The target was an MBG domain-containing protein from Pseudomonas aeruginosa.

Target sequence: VGNDLRITPAQLNVIADAKTKVYGDLDPALTYQVSGLKRGDTAAAELNAGSLNRVAGENVGVYGINQCVLGLVRSNYTLNYLVNNLTITTALLKVIADAKSKV

Starting binder sequence: SIEETKKIIEELMKMLQESSNESLGLIEETNKAADKARDEGDEEAAEEAEELAKALDDLGKIISDIFLKLAKKQEELDEMEAQ

Folding the sequences together gives this model.
């Protein structure tokens, strides 16, 4: 008896990139890495144009980056998502002496 | 064999993914502990909780690096089978 040949979904990995910002800054673009594409396939063809998002909050802290609406367009793959975080760090305040002088 | 190696890699990647999810849950609990400590005026406890949250975040980055390396090895093995 030979092995059963079936077409089964391949594994596509989406790995969120860690991000950081200083308190008060705008969020950086949320990005990810893709792994497991078969020869000839592209992320643009297999994934929708969906974005990641992150847990809400603007205080100093650590916020999970979620898959959100990013997803597969076709059933050739199953999707594994690996979480990561946006880290908001303290702002550095500098005391700038008044340089205005009398003319 | 290639197939045995691929199975081990899949198991490791699954374990890393689960650990990363658990680490995120622990970060949420640690943030709550920090908030509670600050509400009680215990700044030392709050700072320690914040340091733990940072350590958990650092762990998540290490997990991500290892996961990416395993994912790349998986691609190499798949390429070898496809010729």

All structures and binding changes described here were computed predictions, not measurements.

## Trial 1: S20M

For S20M, in helix 1 of the binder, the prediction was that binding stayed about level. S20 had only grazed the target's L82 and V83, whereas methionine lay against both and reached N84. The added contact brought no evident benefit, and the starting design remained the parent.

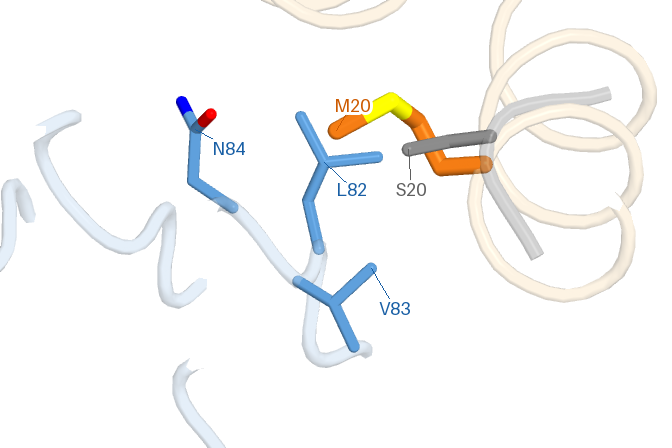
S20M near target L82, V83 and N84, with the old side chain in gray, the new one in orange and target residues in blue. Only one of the repeated predictions is pictured each time, with dashes for its possible hydrogen bonds; the description keeps to bonds found in a majority of the models.

## Trial 2: Q17F

Following Q17F, in helix 1, the target was predicted to be bound less well than by the parent. Q17 had rested on target L82 and hydrogen-bonded to the backbone of Y81. Phenylalanine lay against N80 and L82 but could not form that bond, a loss that probably outweighed the added nonpolar contact. The substitution was discarded.

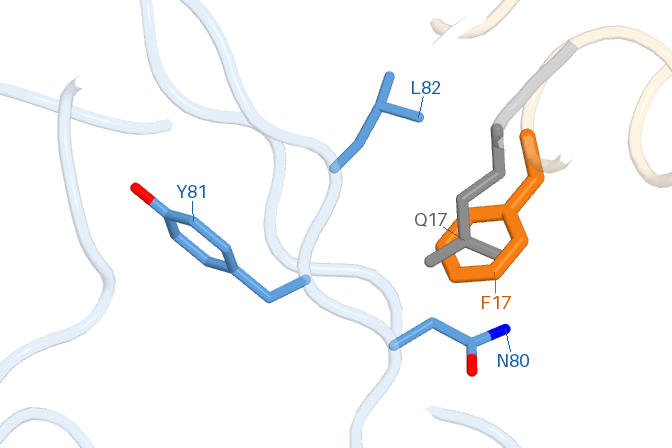
Q17F beside target N80, Y81 and L82.

## Trial 3: D57N

The D57N form of the binder, altered in helix 2, was predicted to grip the target more tightly. D57 had touched target V62 and hydrogen-bonded to N85 and T87; asparagine engaged only T87, by a hydrogen bond and close contact. Elsewhere, binder Q17 gained a bond to target N80 and binder N31 settled against G61 and V62, while binder E75 lost its bond to S35. A neutral amide may have been less costly to bury against these uncharged strand residues than a carboxylate. This variant became the parent.

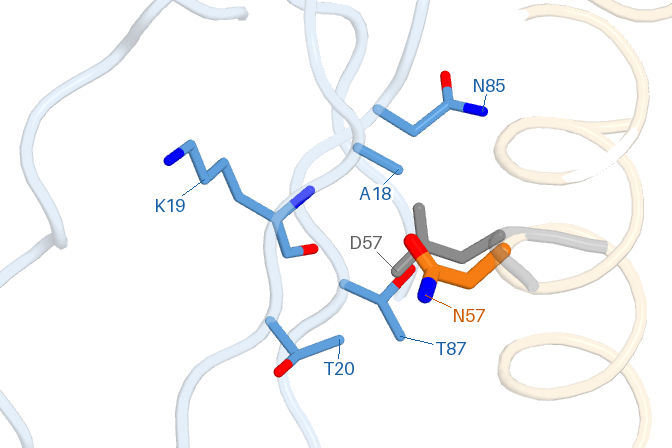
D57N near target A18, N85 and T87, with the old binder laid onto the new pose.

## Trial 4: N31Q and S64K

In predicted binding, the variant carrying N31Q in helix 1 and S64K in helix 2 was severely impaired. N31 had lain against target G61 and V62 and bonded to the V62 backbone, while S64 had bonded to N84. Both replacements were longer and may have disrupted these close fits, but the variant could not be placed reliably on the target, and their effects were inseparable. Neither was kept.

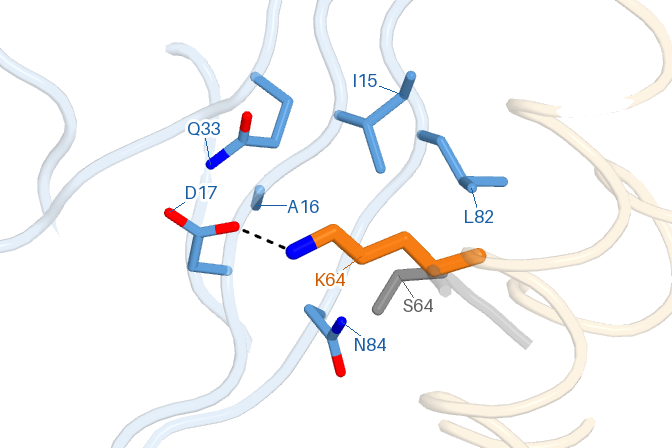
S64K amid target I15, D17, L82 and N84.

## Trial 5: N57E

According to the structural model, N57E decreased binding. Glutamate preserved asparagine's contact and hydrogen bond with target T87, but binder Q17 lost its hold on N80 and L82, and binder N31 left G61. Polar contacts gained by binder E75 and D78 did not compensate. With both acidic residues having ranked below asparagine, negative charge appeared unwelcome here, and N57 was retained.

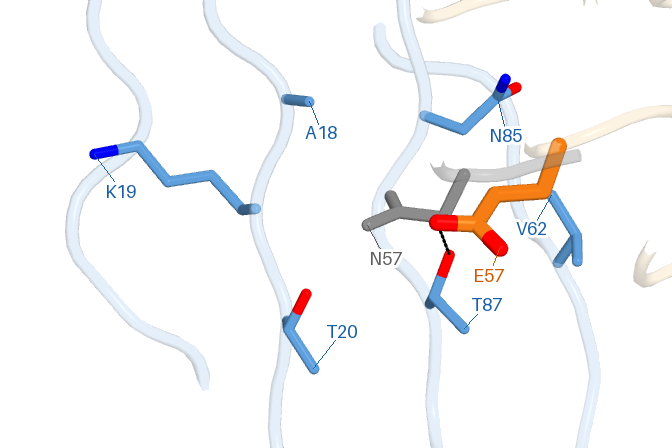
N57E near target V62, N85 and T87.

## Trial 6: D35Y

The call for D35Y, in helix 1, was that predicted binding stayed flat. D35 had hydrogen-bonded to N59 in a target loop; tyrosine leaned on N59 and bonded to Y63 instead. One interaction seemed to have been traded for another of similar worth, and the parent stood.

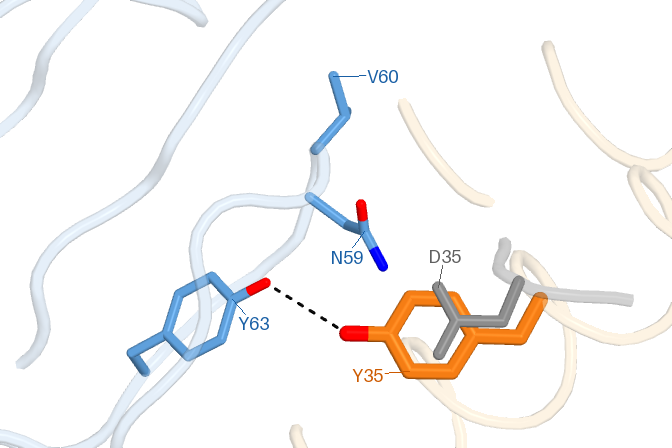
D35Y beside target N59, V60 and Y63.

## Trial 7: F67Q and L68M

With F67Q and L68M in helix 2, the target was expected to be bound far more weakly than by the parent. F67 had covered target N13, I15 and L82, and L68 had adjoined I15 and Q33. The variant had no dependable modelled position. Replacing an aromatic ring with a polar amide on this largely hydrophobic patch was a plausible cause, although L68M could have contributed. Both were dropped.

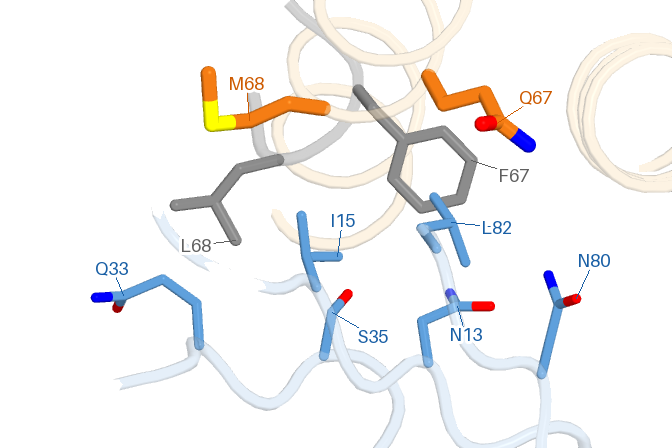
F67Q and L68M facing target N13, I15, Q33 and L82.

## Trial 8: A53L

The binder bearing A53L, in helix 2, held the target more tightly in the prediction. Alanine had scarcely reached target V62 and T87, whereas leucine sat against V62, probably filling space beside that nonpolar side chain. Binder N57 gained contact with V62 and a bond to N85, and binder E75 recovered its bond to S35. Binder N31 lost its packing against G61 and V62, and binder S20 its bond to the V83 backbone. A53L joined D57N in the parent.

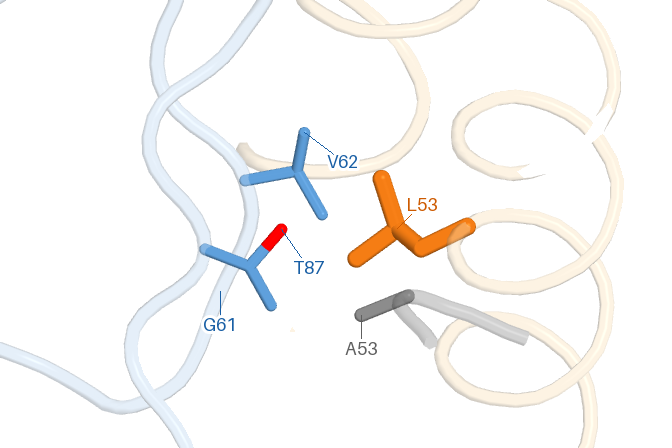
A53L beside target G61, V62 and T87.

## Trial 9: E28K and A71E

The variant combining E28K in helix 1 with A71E in helix 2 was greatly impaired in its computed binding. E28 had only brushed target V55, and A71 had been marginally in contact with N13 and S35. No reliable bound arrangement emerged, so new contacts could not be assessed. Either the charge reversal or the larger, charged residue near the target's strands might have been responsible, and the pair was rejected.

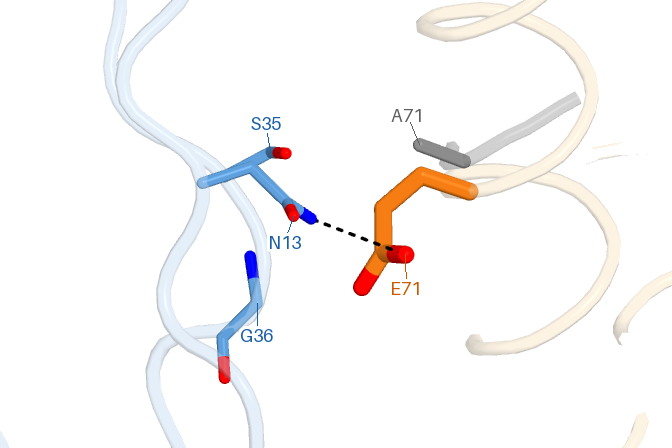
A71E near target N13, S35 and G36.

## Trial 10: R38M and E75W

The model indicated that R38M in helix 1 and E75W in helix 2 together decreased binding sharply. Binder R38 had hydrogen-bonded to the backbone of target V60, and E75 to S35 and the backbone of G36. Methionine and tryptophan merely skimmed target L92 and L37, respectively, and binder N57 lost its bond to N85. Lost polar contacts or the bulk of tryptophan could have explained the decline. Neither substitution was carried forward.

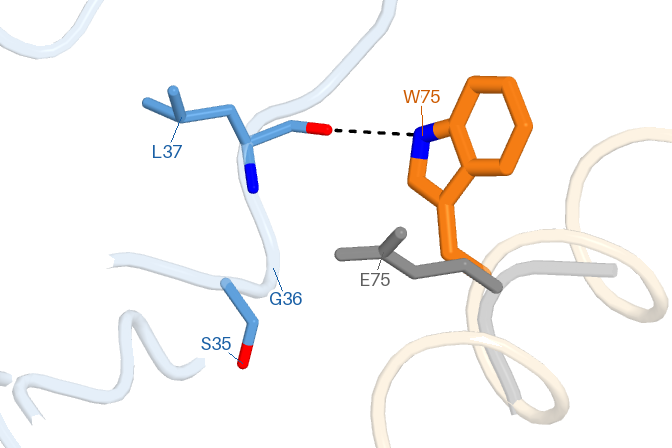
E75W beside target S35, G36 and L37.

## Trial 11: E28K

For E28K alone, the forecast was essentially unchanged binding. Glutamate's faint contact with target V55 gave way to a lysine with no consistent partner, and the parent was kept. This tolerance suggested that A71E, alone or in combination, had caused the loss in trial 9.

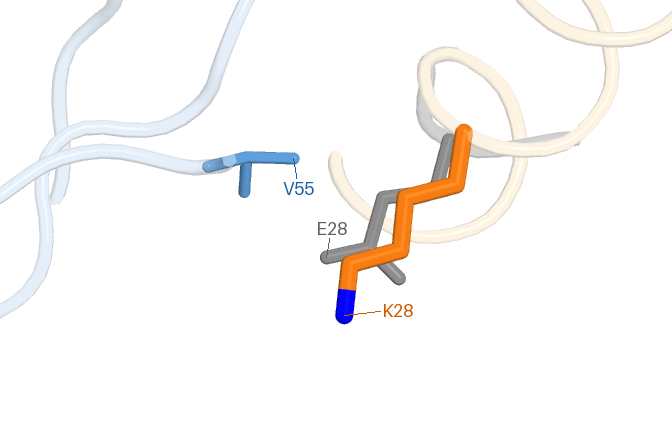
E28K near target V55.

## Trial 12: S20A and L24Q

After S20A and L24Q, both in helix 1, the target was predicted to be bound better than by the parent. Alanine, like serine, only grazed target L82 and V83. Glutamine preserved leucine's contact with V83 and added a hydrogen bond to N85, while binder N57 gave up its own bond to that residue. Glutamine plausibly suited this boundary between nonpolar and polar surface, though neither substitution was tested alone. Both entered the parent.

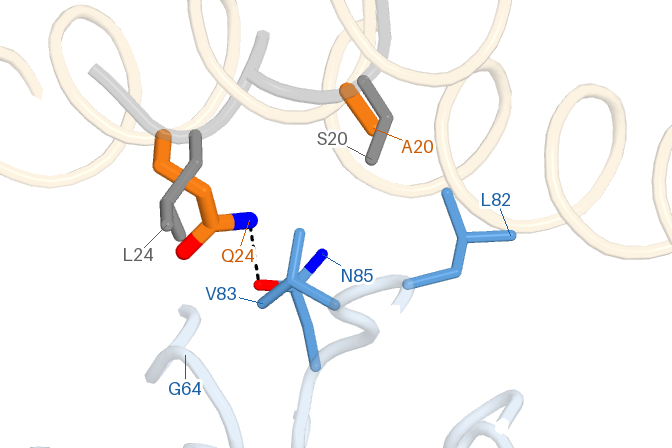
L24Q and S20A near target G64, L82, V83 and N85.

## Trial 13: Q17W and N57L

The form with Q17W and N57L was modelled as gripping the target far less tightly. Tryptophan lay against target N80 and L82 and kept the bond to the Y81 backbone, but lost glutamine's bond to N80. Leucine touched V62 and N85 but forfeited asparagine's bond to T87. Binder D35, K61 and S64 also lost their contacts with target N59, A18 and N84, suggesting that the hydrophobic replacements had together unsettled the wider interface. Both were discarded.

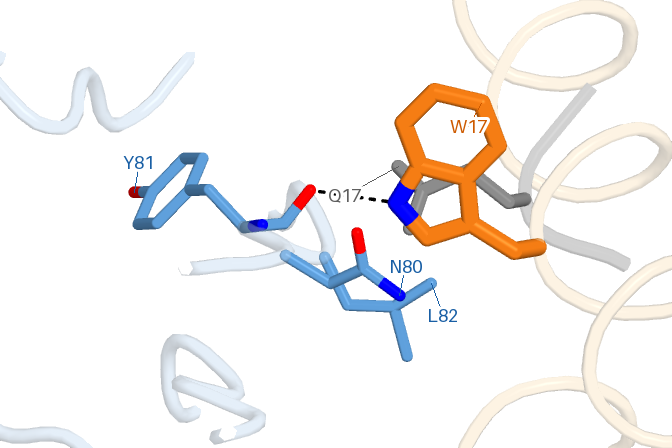
Q17W beside target N80, Y81 and L82.

## Trial 14: S64K

As for binding, the S64K variant was predicted to be impaired. Lysine abandoned serine's hydrogen bond to target N84, stretched across I15 and L82, and formed a salt bridge with target D17. Binder Q17 lost its bond to N80, although binder N57 regained one to N85. The salt bridge perhaps failed to repay the cost of fitting a long, charged residue beside hydrophobic ones. The decline was milder than in trial 4, hinting that N31Q had also mattered there. S64 was retained.

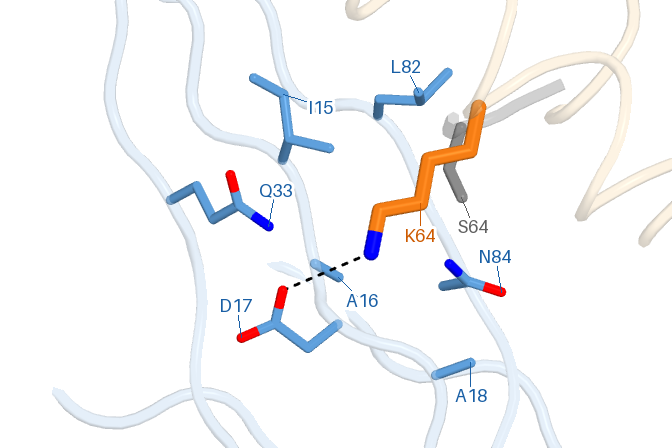
S64K amid target I15, D17, L82 and N84.

## Trial 15: G60I and F67Y

In the structural model, G60I and F67Y, both in helix 2, left binding largely unaffected. Isoleucine rested on target N84, which glycine had hardly reached. Tyrosine maintained the ring's contacts with N13, I15 and L82 and added a hydrogen bond to N13. Binder Q24 and N57 also gained bonds, but binder Q17 and S64 lost theirs to N80 and N84. Gains and losses may have cancelled, and the parent stood.

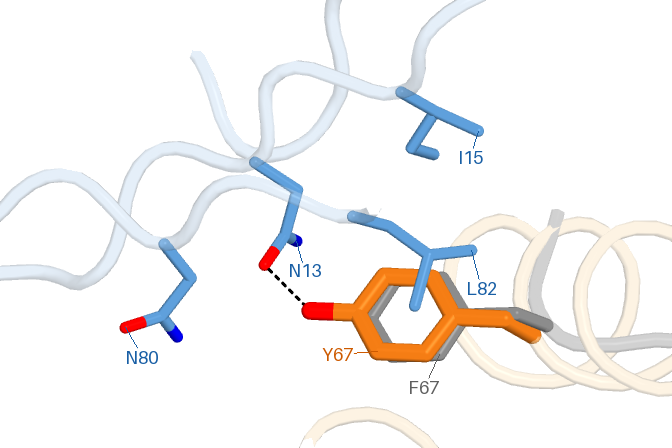
F67Y against target N13, I15, N80 and L82.

## Trial 16: E28R and E75D

The prediction for E28R with E75D was that binding held steady. Arginine lost glutamate's slight contact with target V55 and found no lasting partner. The shorter aspartate only brushed G36, giving up the bonds to S35 and the G36 backbone. Those bonds therefore seemed dispensable, which pointed to R38M or tryptophan's bulk as the likelier problem in trial 10. The pair was not adopted.

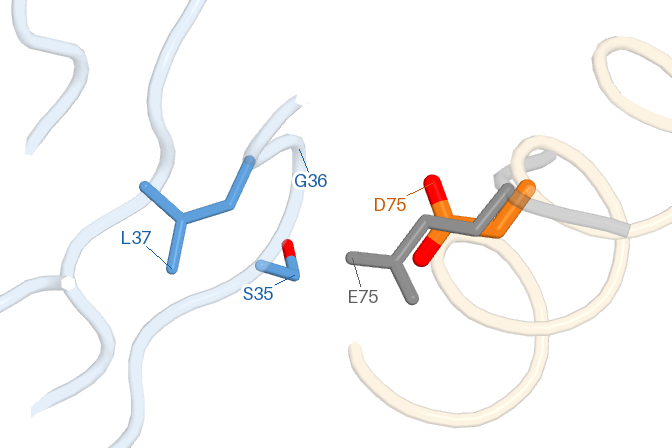
E75D beside target S35, G36 and L37.

## Trial 17: I62T and M80E

Following I62T and M80E, in helix 2, the target was expected to be bound about as well as by the parent. Neither position made sustained contact with the target before or after, which probably explained the indifference. Binder E75 lost some contact with target G36, and the parent was unchanged.

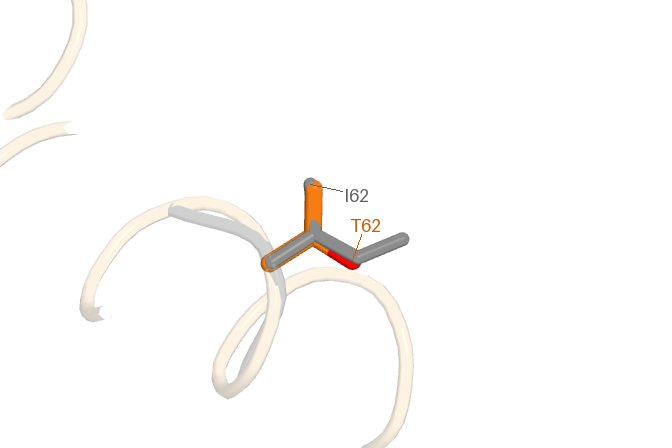
I62T, with no target residue close enough to be drawn.

## Trial 18: K61E

The K61E form, altered in helix 2, gripped the target about as tightly in the prediction. Lysine and glutamate both lay against A18 in a target loop, suggesting that the contact relied on the side chain's aliphatic portion rather than its charge. K61 was retained.

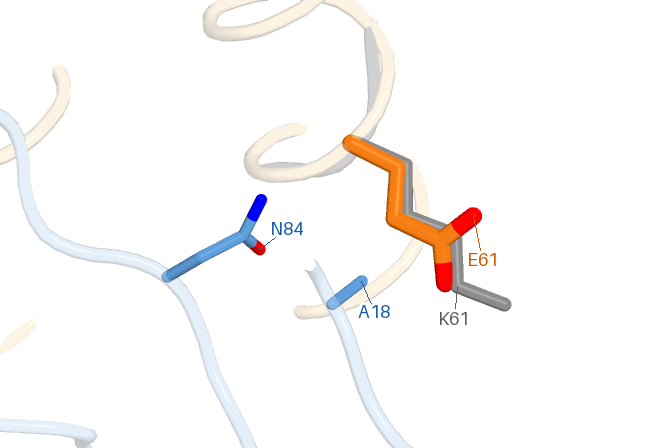
K61E beside target A18 and N84.

## The final design and the target's preferences

The best design was the parent established in trial 12, carrying S20A, L24Q, A53L and D57N. Its predicted binding was far better than that of the starting design, and its interface was modelled with confidence.

Final binder sequence: SIEETKKIIEELMKMLQESANESQGLIEETNKAADKARDEGDEEAAEEAEELLKALNDLGKIISDIFLKLAKKQEELDEMEAQ

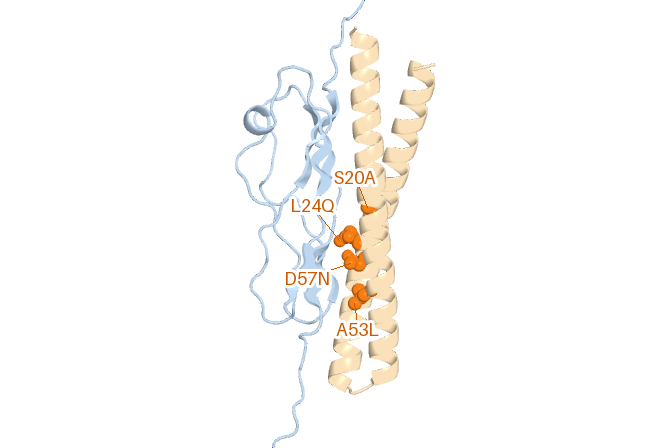
The final complex, with the target in pale blue, the binder in pale orange and side chains that differ from the start as orange spheres.

The predictions favored nonpolar cover of two patches on the target's strands. Binder I27 and L53 met target V62, while an aromatic ring at binder position 67 covered N13, I15 and L82, with L68 alongside on Q33.

Around these patches, they favored neutral hydrogen-bonding side chains: binder Q17 for target N80 and the Y81 backbone, N57 for T87, and a small S64 for N84. Binder Q24, gained together with A20, reached target N85, and binder N31 and R38 bonded to the backbone of V62 and V60, though their individual contributions were not isolated. Binder D78 and E79 formed salt bridges with target K38 and R39 but were never varied.

The predictions disfavored an aromatic residue at binder position 17, an acid at 57, lysine at 64 and, less directly, glutamate at 71. Positions 28, 35, 61, 62 and 80 tolerated the changes tried, and position 75 accepted aspartate in a paired substitution. Added contact alone did not ensure better predicted binding, particularly when it displaced an existing hydrogen bond.